The surface to study here is a compact, arginine-rich patch on immunity protein 7 of the polymorphic toxin system, from Streptomycetaceae. A helix supplies one side of it, and a strand with nearby loops supplies the other. The patch offers positive charge, a few small or greasy spots, and exposed backbone. The binder is a nanobody, a single antibody domain that makes contact through three loops: CDR1, CDR2 and CDR3. No laboratory measurement supports what follows: the structures and the outcomes are both computed.

Target sequence: MFEYHGWVTVRESAAAEDDEDFTTERARLRRLVAGIEERARQVGGHGLLDVRWINGEPFVQLAGFANHRDPGIPEFFREVGARAPGSYGLLYVHDDEDRAHPEGFVVHRMVRGRVSEHQDALLSPCIPVLEDPWTS
Starting binder sequence: EVQLVESGGGLVQPGGSLRLSCTASGMTFDIISTGWYRQAPGNQRELAATIYNVGFTDYADSVKGRFTISRDKNTVYLQMNSLKPEDTAVYYCHLRYWDDDDLAKSYWGQGTQVTVSS

A model of the two together, with the target as the first chain:
Amino acid sequence: MFEYHGWVTVRESAAAEDDEDFTTERARLRRLVAGIEERARQVGGHGLLDVRWINGEPFVQLAGFANHRDPGIPEFFREVGARAPGSYGLLYVHDDEDRAHPEGFVVHRMVRGRVSEHQDALLSPCIPVLEDPWTS
Amino acid sequence: EVQLVESGGGLVQPGGSLRLSCTASGMTFDIISTGWYRQAPGNQRELAATIYNVGFTDYADSVKGRFTISRDKNTVYLQMNSLKPEDTAVYYCHLRYWDDDDLAKSYWGQGTQVTVSS
């Protein structure tokens, strides 16, 4: 079982090039997001992996549920951060094939494109009570 | 302190090959990417190829299929095949990294001349 949910608010690095105007910065951002969108299509899969402009700002949405681990999902999340190192977001992953954290979600936290992993303290402690117990 | 050691380059005939290398030392920061930008006289510096620490690569359209970027430990290589006169430029190694404050920073090499001429 491999379940994931997350998003990225996409931002290019904070450092603008010398004397660039708004039009040049927007054009660079559009090319960057187009590259992310192409990679999303290559990663594929049966879940949601969507790049959208909402109110003029670019976002990535991730959600899925699969029988087996798909390492392409967390790898893609990290790829977005590396391409756009002003970005932020969260990706929750529950992978019962992960020997280190089989019992709950690992939270991939992106801050300025940099990703770190954290145990989920909110939902994961409730996993044993999310479903009715089995009866014999 | 970060140091970049660049090597390779030189003069080659059209259709020839060159291999650039860039070795980073003195790093205590997380690397984002290493690659090459190139600048011909009168032009702006442009991306040629980059390899990200997470494993993926990017190429300019003008070099796809001819250039290959790869990494071996702390050294990144650019194999340049089927070189054209249009590839003549100074090639700068470009290192991007996250510093201790999670800010993306750049470090540039001194540049290596590549000349493709009959």

Residues are numbered sequentially along each chain, not by an antibody scheme. On the target, the helical part of the patch includes Arg78, Glu79, Ala82 and Arg83. Arg114 lies in a strand, while Pro85, Arg112 and Gly113 lie in loops.

In the starting model, the binder's CDR1 places Asp30 in a salt bridge with the target's Arg114 and Ile32 against Ala82. From CDR2, Tyr52 covers Ala82 and Arg83, Phe56 covers Glu79 and Arg83, and Asp58 forms a salt bridge with Arg83. From CDR3, Arg96 and Ala104 meet Pro85, Leu103 rests on Arg112, and Asp102 forms a salt bridge with Arg114. Trp98 lies over Gly113 and Arg114, and its side chain hydrogen-bonds to the backbone of Arg112. This design is the first incumbent, and each round changes the incumbent of the moment.

Round 1 makes two substitutions in the binder's CDR2, p.Val54Ala and p.Asp58Asn. The double variant is thought to leave this binder less able to bind the target, so the incumbent stays. Before the change, Val54 only grazes the target's Arg78 and Glu79, while Asp58 holds its salt bridge with Arg83. Afterwards, neither new side chain can be placed reliably. Asparagine is polar but uncharged, so a lost ionic pair may contribute, though the pair of edits cannot be separated.

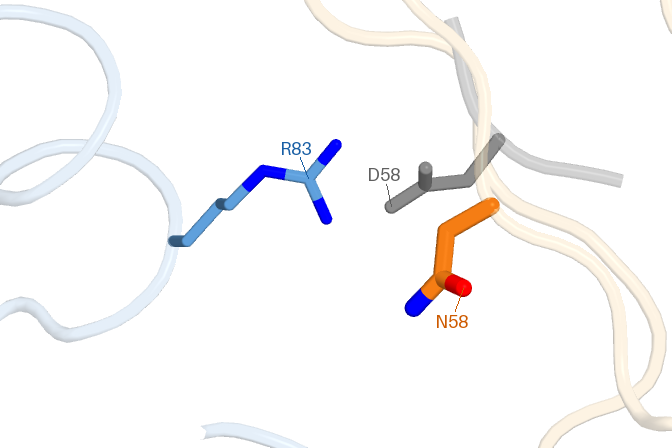
Close-up of p.Asp58Asn, with the old side chain in gray, the new one in orange and the target's Arg83 in blue. Each close-up shows one of several predicted models, with close polar atoms joined by dashes; the text counts only contacts that most of the models share.

Round 2 makes one substitution in CDR3, p.Ala104Met. Under this variant, interaction with the target is predicted to be strongly disfavoured, and the incumbent is kept. Ala104 sits against the target's Pro85, a small side chain meeting a small greasy surface. The model gives methionine no dependable position there. Methionine is also hydrophobic, so its extra bulk is the likelier problem.

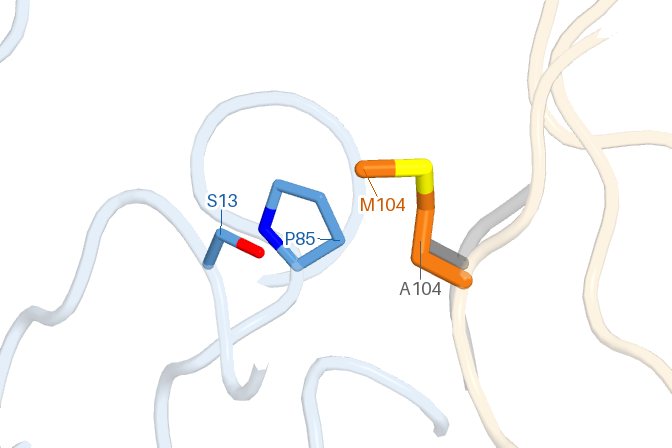
Close-up of p.Ala104Met, with the target's Ser13 and Pro85 drawn.

Round 3 returns to CDR2 with p.Asp58Tyr. Variant p.Asp58Tyr, judged against the target: a large predicted loss in affinity. The incumbent does not change. The aspartate's salt bridge with the target's Arg83 disappears, and the tyrosine has no trustworthy placement. An aromatic ring can sometimes rest on an arginine, but it carries no negative charge to pair with one, which probably matters here.

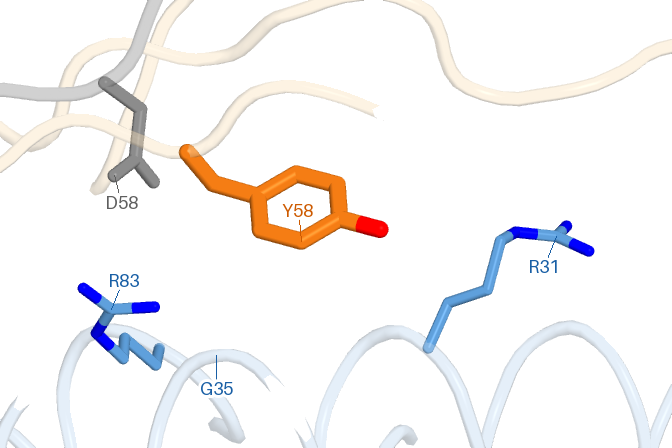
Close-up of p.Asp58Tyr, with the target's Arg31, Gly35 and Arg83 drawn.

Round 4 moves to CDR1 with p.Asp30Tyr. This variant is thought to leave the binder far less able to bind the target, and it is set aside. In the incumbent, Asp30 both touches the target's Arg114 and forms a salt bridge with it. The replacement tyrosine cannot be positioned with confidence. As at position 58, the swap trades a negative charge facing an arginine for a neutral ring, and the loss of that charge is a reasonable explanation.

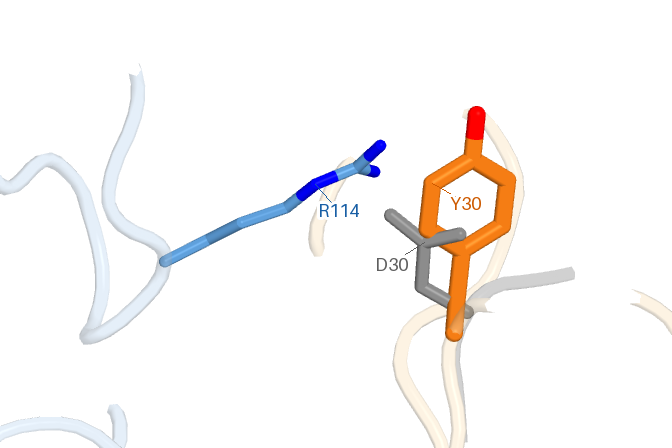
Close-up of p.Asp30Tyr, with the target's Arg114 drawn.

Round 5 pairs p.Ser33Gly in CDR1 with p.Asp102Gly in CDR3. With both in place, interaction with the target is predicted to be favoured, and the double variant becomes the new incumbent. Position 33 has no steady contact with the target before or after. At position 102, the aspartate's salt bridge with the target's Arg114 is gone, and the glycine only brushes Arg112 and Arg114. The contacts therefore do not explain the gain, and the round cannot say which glycine deserves credit for it.

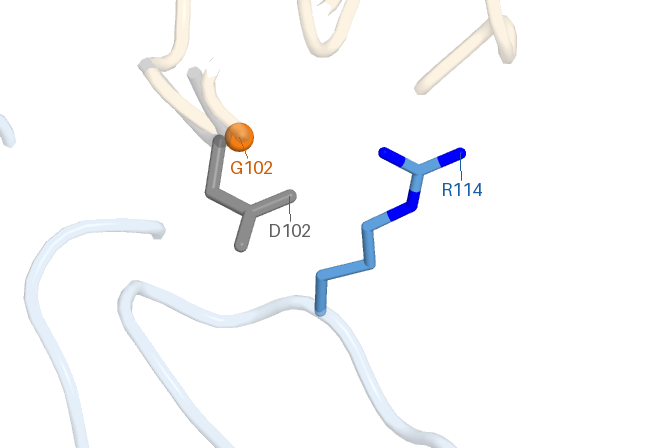
Close-up of p.Asp102Gly, with the target's Arg114 drawn.

Round 6 tests p.Leu103Tyr in CDR3. Variant p.Leu103Tyr, judged against the target: a predicted gain in affinity. It is carried forward as the incumbent. Leucine rests on the target's Arg112 before the change, and tyrosine rests on the same residue after it. Nearby, the backbones of the binder's Asp101 and Gly102 now each hydrogen-bond to Arg112. A larger aromatic surface against the arginine may help, along with these added backbone bonds.

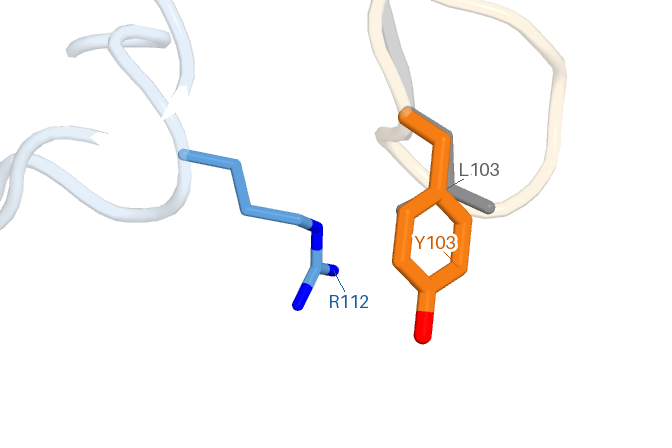
Close-up of p.Leu103Tyr, with the target's Arg112 drawn.

Round 7 makes the CDR3 substitution p.Trp98Ser. This variant is thought to leave the binder much less able to bind the target, and the incumbent holds. Trp98 covers the target's Gly113 and Arg114 while its side chain hydrogen-bonds to the backbone of Arg112. Serine's position is not reliably modelled. Serine can still form hydrogen bonds, but it lacks the broad aromatic surface, and that missing surface is the probable cause.

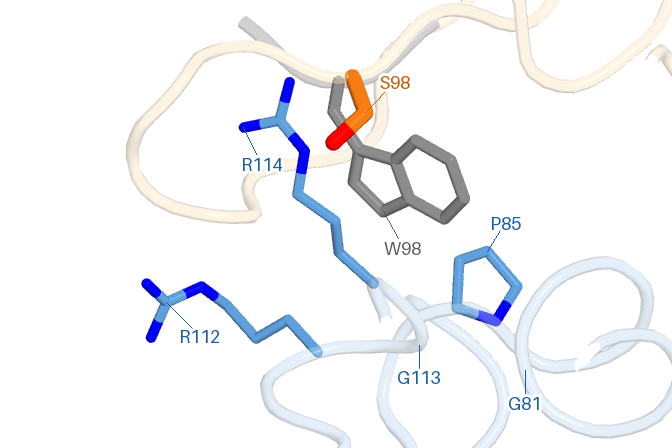
Close-up of p.Trp98Ser laid onto the earlier design's pose, with the target's Gly81, Pro85, Arg112, Gly113 and Arg114 drawn.

Round 8 combines p.Tyr52His in CDR2 with p.Ala104Ser in CDR3. Under the double variant, interaction with the target is expected to be strongly disfavoured, so neither substitution is kept. Tyr52 covers the target's Ala82 in the incumbent, whereas the histidine makes only slight contact with it. Ser104 stays against Pro85 and even gains a hydrogen bond to the target's Ser13. The weakened contact at position 52 fits the loss better than anything seen at 104, but the two were not tested apart.

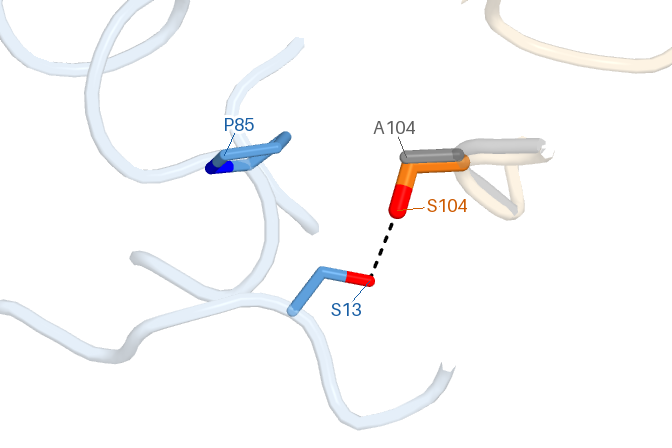
Close-up of p.Ala104Ser, with the target's Ser13 and Pro85 drawn.

Round 9 combines p.Phe56Lys in CDR2 with p.Ala104Gly in CDR3. The double variant, judged against the target: a large predicted loss in affinity. The incumbent stands. Its Phe56 lies across the target's Glu79, Ala82 and Arg83, and its Ala104 meets Pro85. Neither replacement settles into a convincing position. Lysine gives up the hydrophobic ring and brings positive charge close to Arg83, a plausible source of trouble, but the glycine may contribute too.

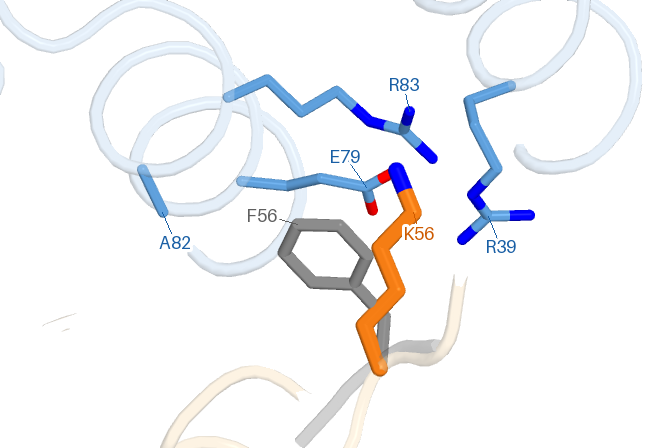
Close-up of p.Phe56Lys laid onto the earlier design's pose, with the target's Arg39, Glu79, Ala82 and Arg83 drawn.

Round 10 tests p.Phe56Arg alone. This variant is thought to leave the binder far less able to bind the target, and it is not adopted. Phenylalanine's contacts with the target's Glu79, Ala82 and Arg83 are replaced by an arginine whose placement is uncertain. An arginine might be expected to pair with Glu79, yet no such bond is confidently predicted. Losing the greasy ring probably costs more than the new charge can return.

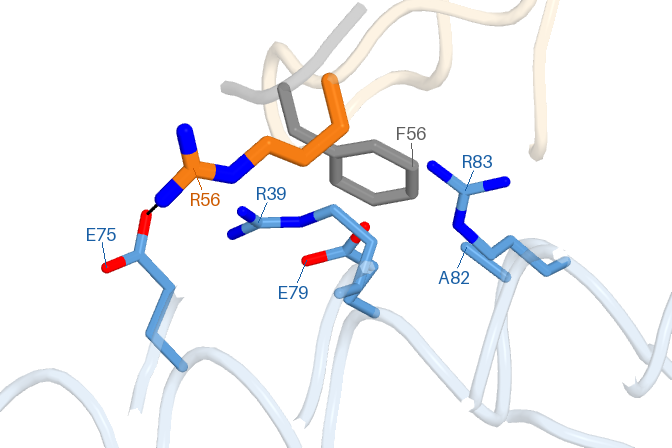
Close-up of p.Phe56Arg, with the target's Arg39, Glu75, Glu79, Ala82 and Arg83 drawn.

Round 11 makes the CDR2 substitution p.Tyr52Asp. Under this variant, interaction with the target is predicted to be heavily disfavoured, and the incumbent remains. The tyrosine rests on the target's Ala82, a small hydrophobic residue. The aspartate finds no dependable position, even with Arg83 close by. A short charged side chain is a poor substitute for an aromatic one against alanine, which is the likely reason.

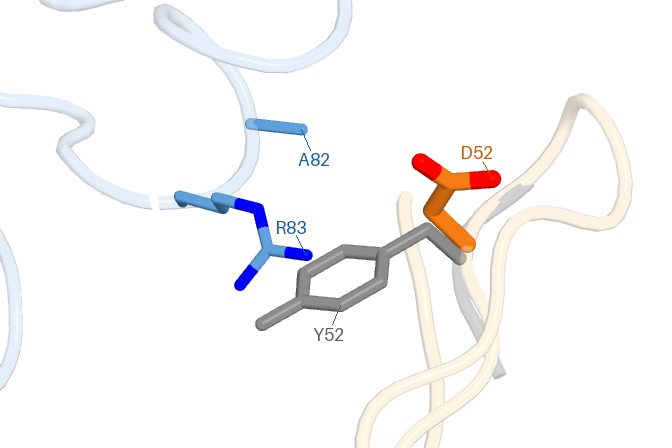
Close-up of p.Tyr52Asp laid onto the earlier design's pose, with the target's Ala82 and Arg83 drawn.

Round 12 tests p.Phe56Ile, which keeps the position hydrophobic. Variant p.Phe56Ile, judged against the target: a predicted loss in affinity, plain but not among the largest. The incumbent is retained. Isoleucine still touches the target's Glu79, but the contacts with Ala82 and Arg83 are no longer seen. Greasy character alone seems insufficient; the smaller, non-aromatic side chain probably covers too little of the helix.

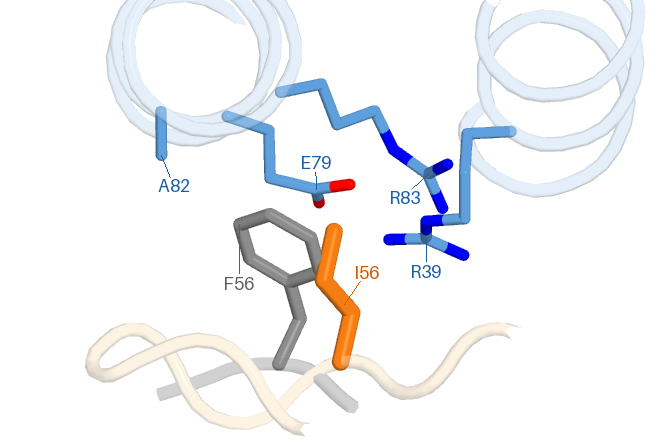
Close-up of p.Phe56Ile, with the target's Arg39, Glu79, Ala82 and Arg83 drawn.

Round 13 revisits CDR3 with p.Gly102Ser. This variant is thought to leave the binder about as able to bind the target as before, so the incumbent is not replaced. The backbone hydrogen bond from position 102 to the target's Arg112 survives. Serine also touches Arg114, and the backbone of the binder's Asp99 gains a hydrogen bond to Arg114. These additions bring no clear predicted benefit, a reminder that counting contacts is not the same as predicting affinity.

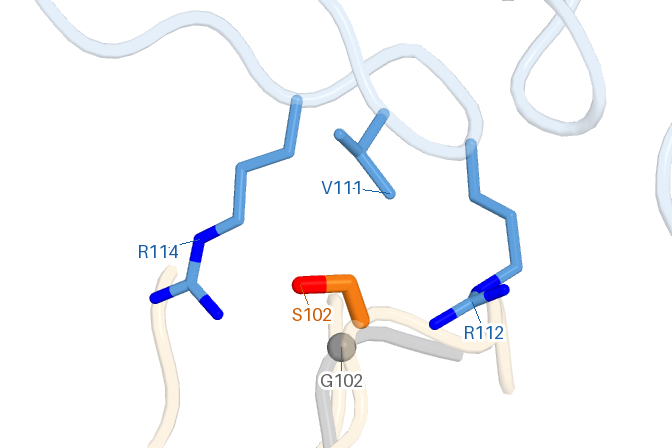
Close-up of p.Gly102Ser, with the target's Val111, Arg112 and Arg114 drawn.

Round 14 joins p.Phe56His in CDR2 to p.Asp99Phe in CDR3. Under the double variant, interaction with the target is expected to be strongly disfavoured, and both substitutions are dropped. Phe56 again loses its cover over the target's Glu79, Ala82 and Arg83, while Asp99 starts with only marginal contact with Arg114. Neither new side chain is confidently placed. Histidine keeps a ring but is smaller and more polar, which may hurt; the share owed to Phe99 is unknown.

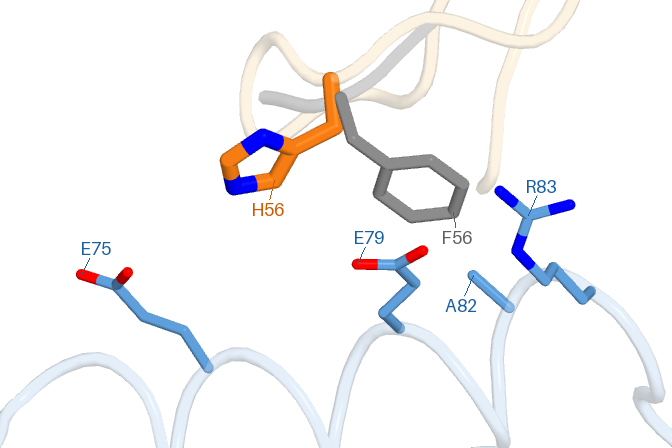
Close-up of p.Phe56His laid onto the earlier design's pose, with the target's Glu75, Glu79, Ala82 and Arg83 drawn.

Round 15 makes the CDR2 substitution p.Val54Leu. Variant p.Val54Leu, judged against the target: a predicted gain in affinity. It becomes the incumbent. Valine has only light contact with the target's Arg78 and Ala82, while leucine rests firmly on Arg78. The backbone of Asp99 also gains a hydrogen bond to Arg114. Leucine's slightly larger hydrophobic side chain probably makes better use of the edge of the helix.

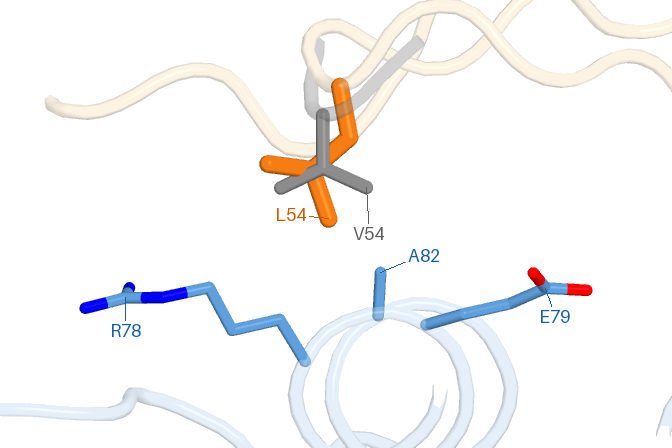
Close-up of p.Val54Leu, with the target's Arg78, Glu79 and Ala82 drawn.

Round 16 combines p.Asp58Gln in CDR2 with p.Trp98Glu in CDR3. The double variant is thought to leave the binder much less able to bind the target, and the incumbent is unchanged. Asp58 gives up its salt bridge with the target's Arg83. Trp98 gives up its cover over Gly113 and Arg114 and its side-chain bond to the backbone of Arg112. Neither replacement is reliably placed. Glutamine lacks the charge and glutamate lacks the ring, so either loss could matter, and the round cannot apportion them.

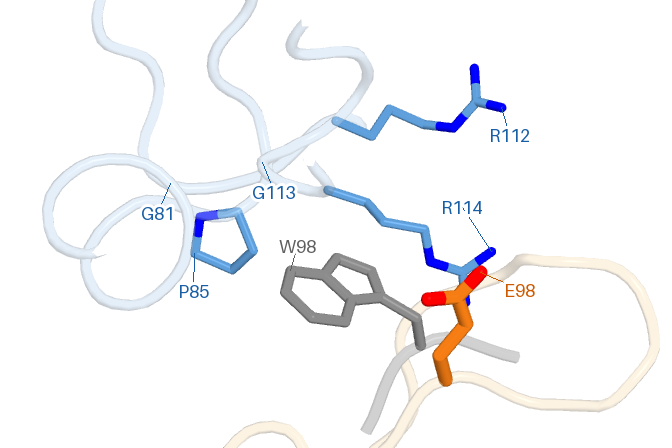
Close-up of p.Trp98Glu laid onto the earlier design's pose, with the target's Gly81, Pro85, Arg112, Gly113 and Arg114 drawn.

The overall best is therefore the round 15 design, which carries p.Ser33Gly, p.Asp102Gly, p.Leu103Tyr and p.Val54Leu. It is predicted to bind far better than the starting design, and its modelled interface earns moderate confidence.

Final binder sequence: EVQLVESGGGLVQPGGSLRLSCTASGMTFDIIGTGWYRQAPGNQRELAATIYNLGFTDYADSVKGRFTISRDKNTVYLQMNSLKPEDTAVYYCHLRYWDDDGYAKSYWGQGTQVTVSS

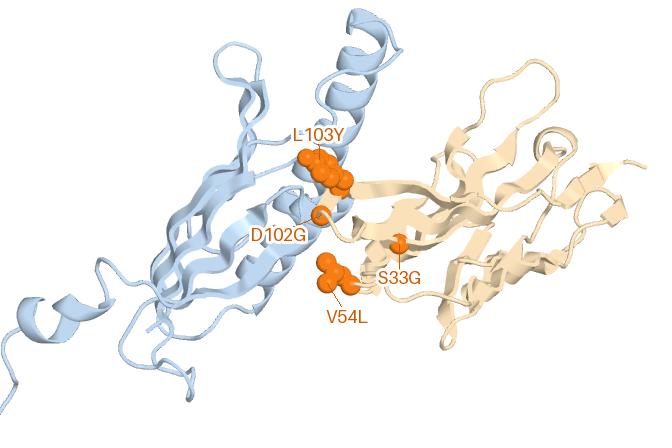
The whole final complex, with the target in pale blue, the binder in pale orange and the side chains that differ from the start as orange spheres.

What does this target want from a binder? The predictions favor negative charge opposite its arginines at two positions. Asp30 pairs with the target's Arg114 and Asp58 with Arg83. Tyrosine does badly at both, and the uncharged amides tried at 58 appear only in losing pairs.

They also favor broad aromatic side chains. Phe56 should stay phenylalanine: lysine, arginine, histidine and isoleucine all fare worse, though lysine and histidine were tested alongside other changes. Tyr52 suits the surface around Ala82, where aspartate fails alone and histidine fails in a pair. Trp98 anchors CDR3 over Gly113 and Arg114; serine fails alone, and glutamate fails in a pair. At position 103, tyrosine is preferred to leucine against Arg112.

Smaller adjustments matter too. Position 54 favors leucine over valine beside Arg78. Position 104 should stay small beside Pro85: methionine is strongly disfavoured, while serine and glycine remain unresolved because each came with a second substitution. Position 102 tolerates glycine or serine about equally, and the benefit of the paired glycines at 33 and 102 cannot be assigned to either one. The main things to avoid are neutralising Asp30 or Asp58, shrinking or charging the aromatic positions, and crowding Pro85.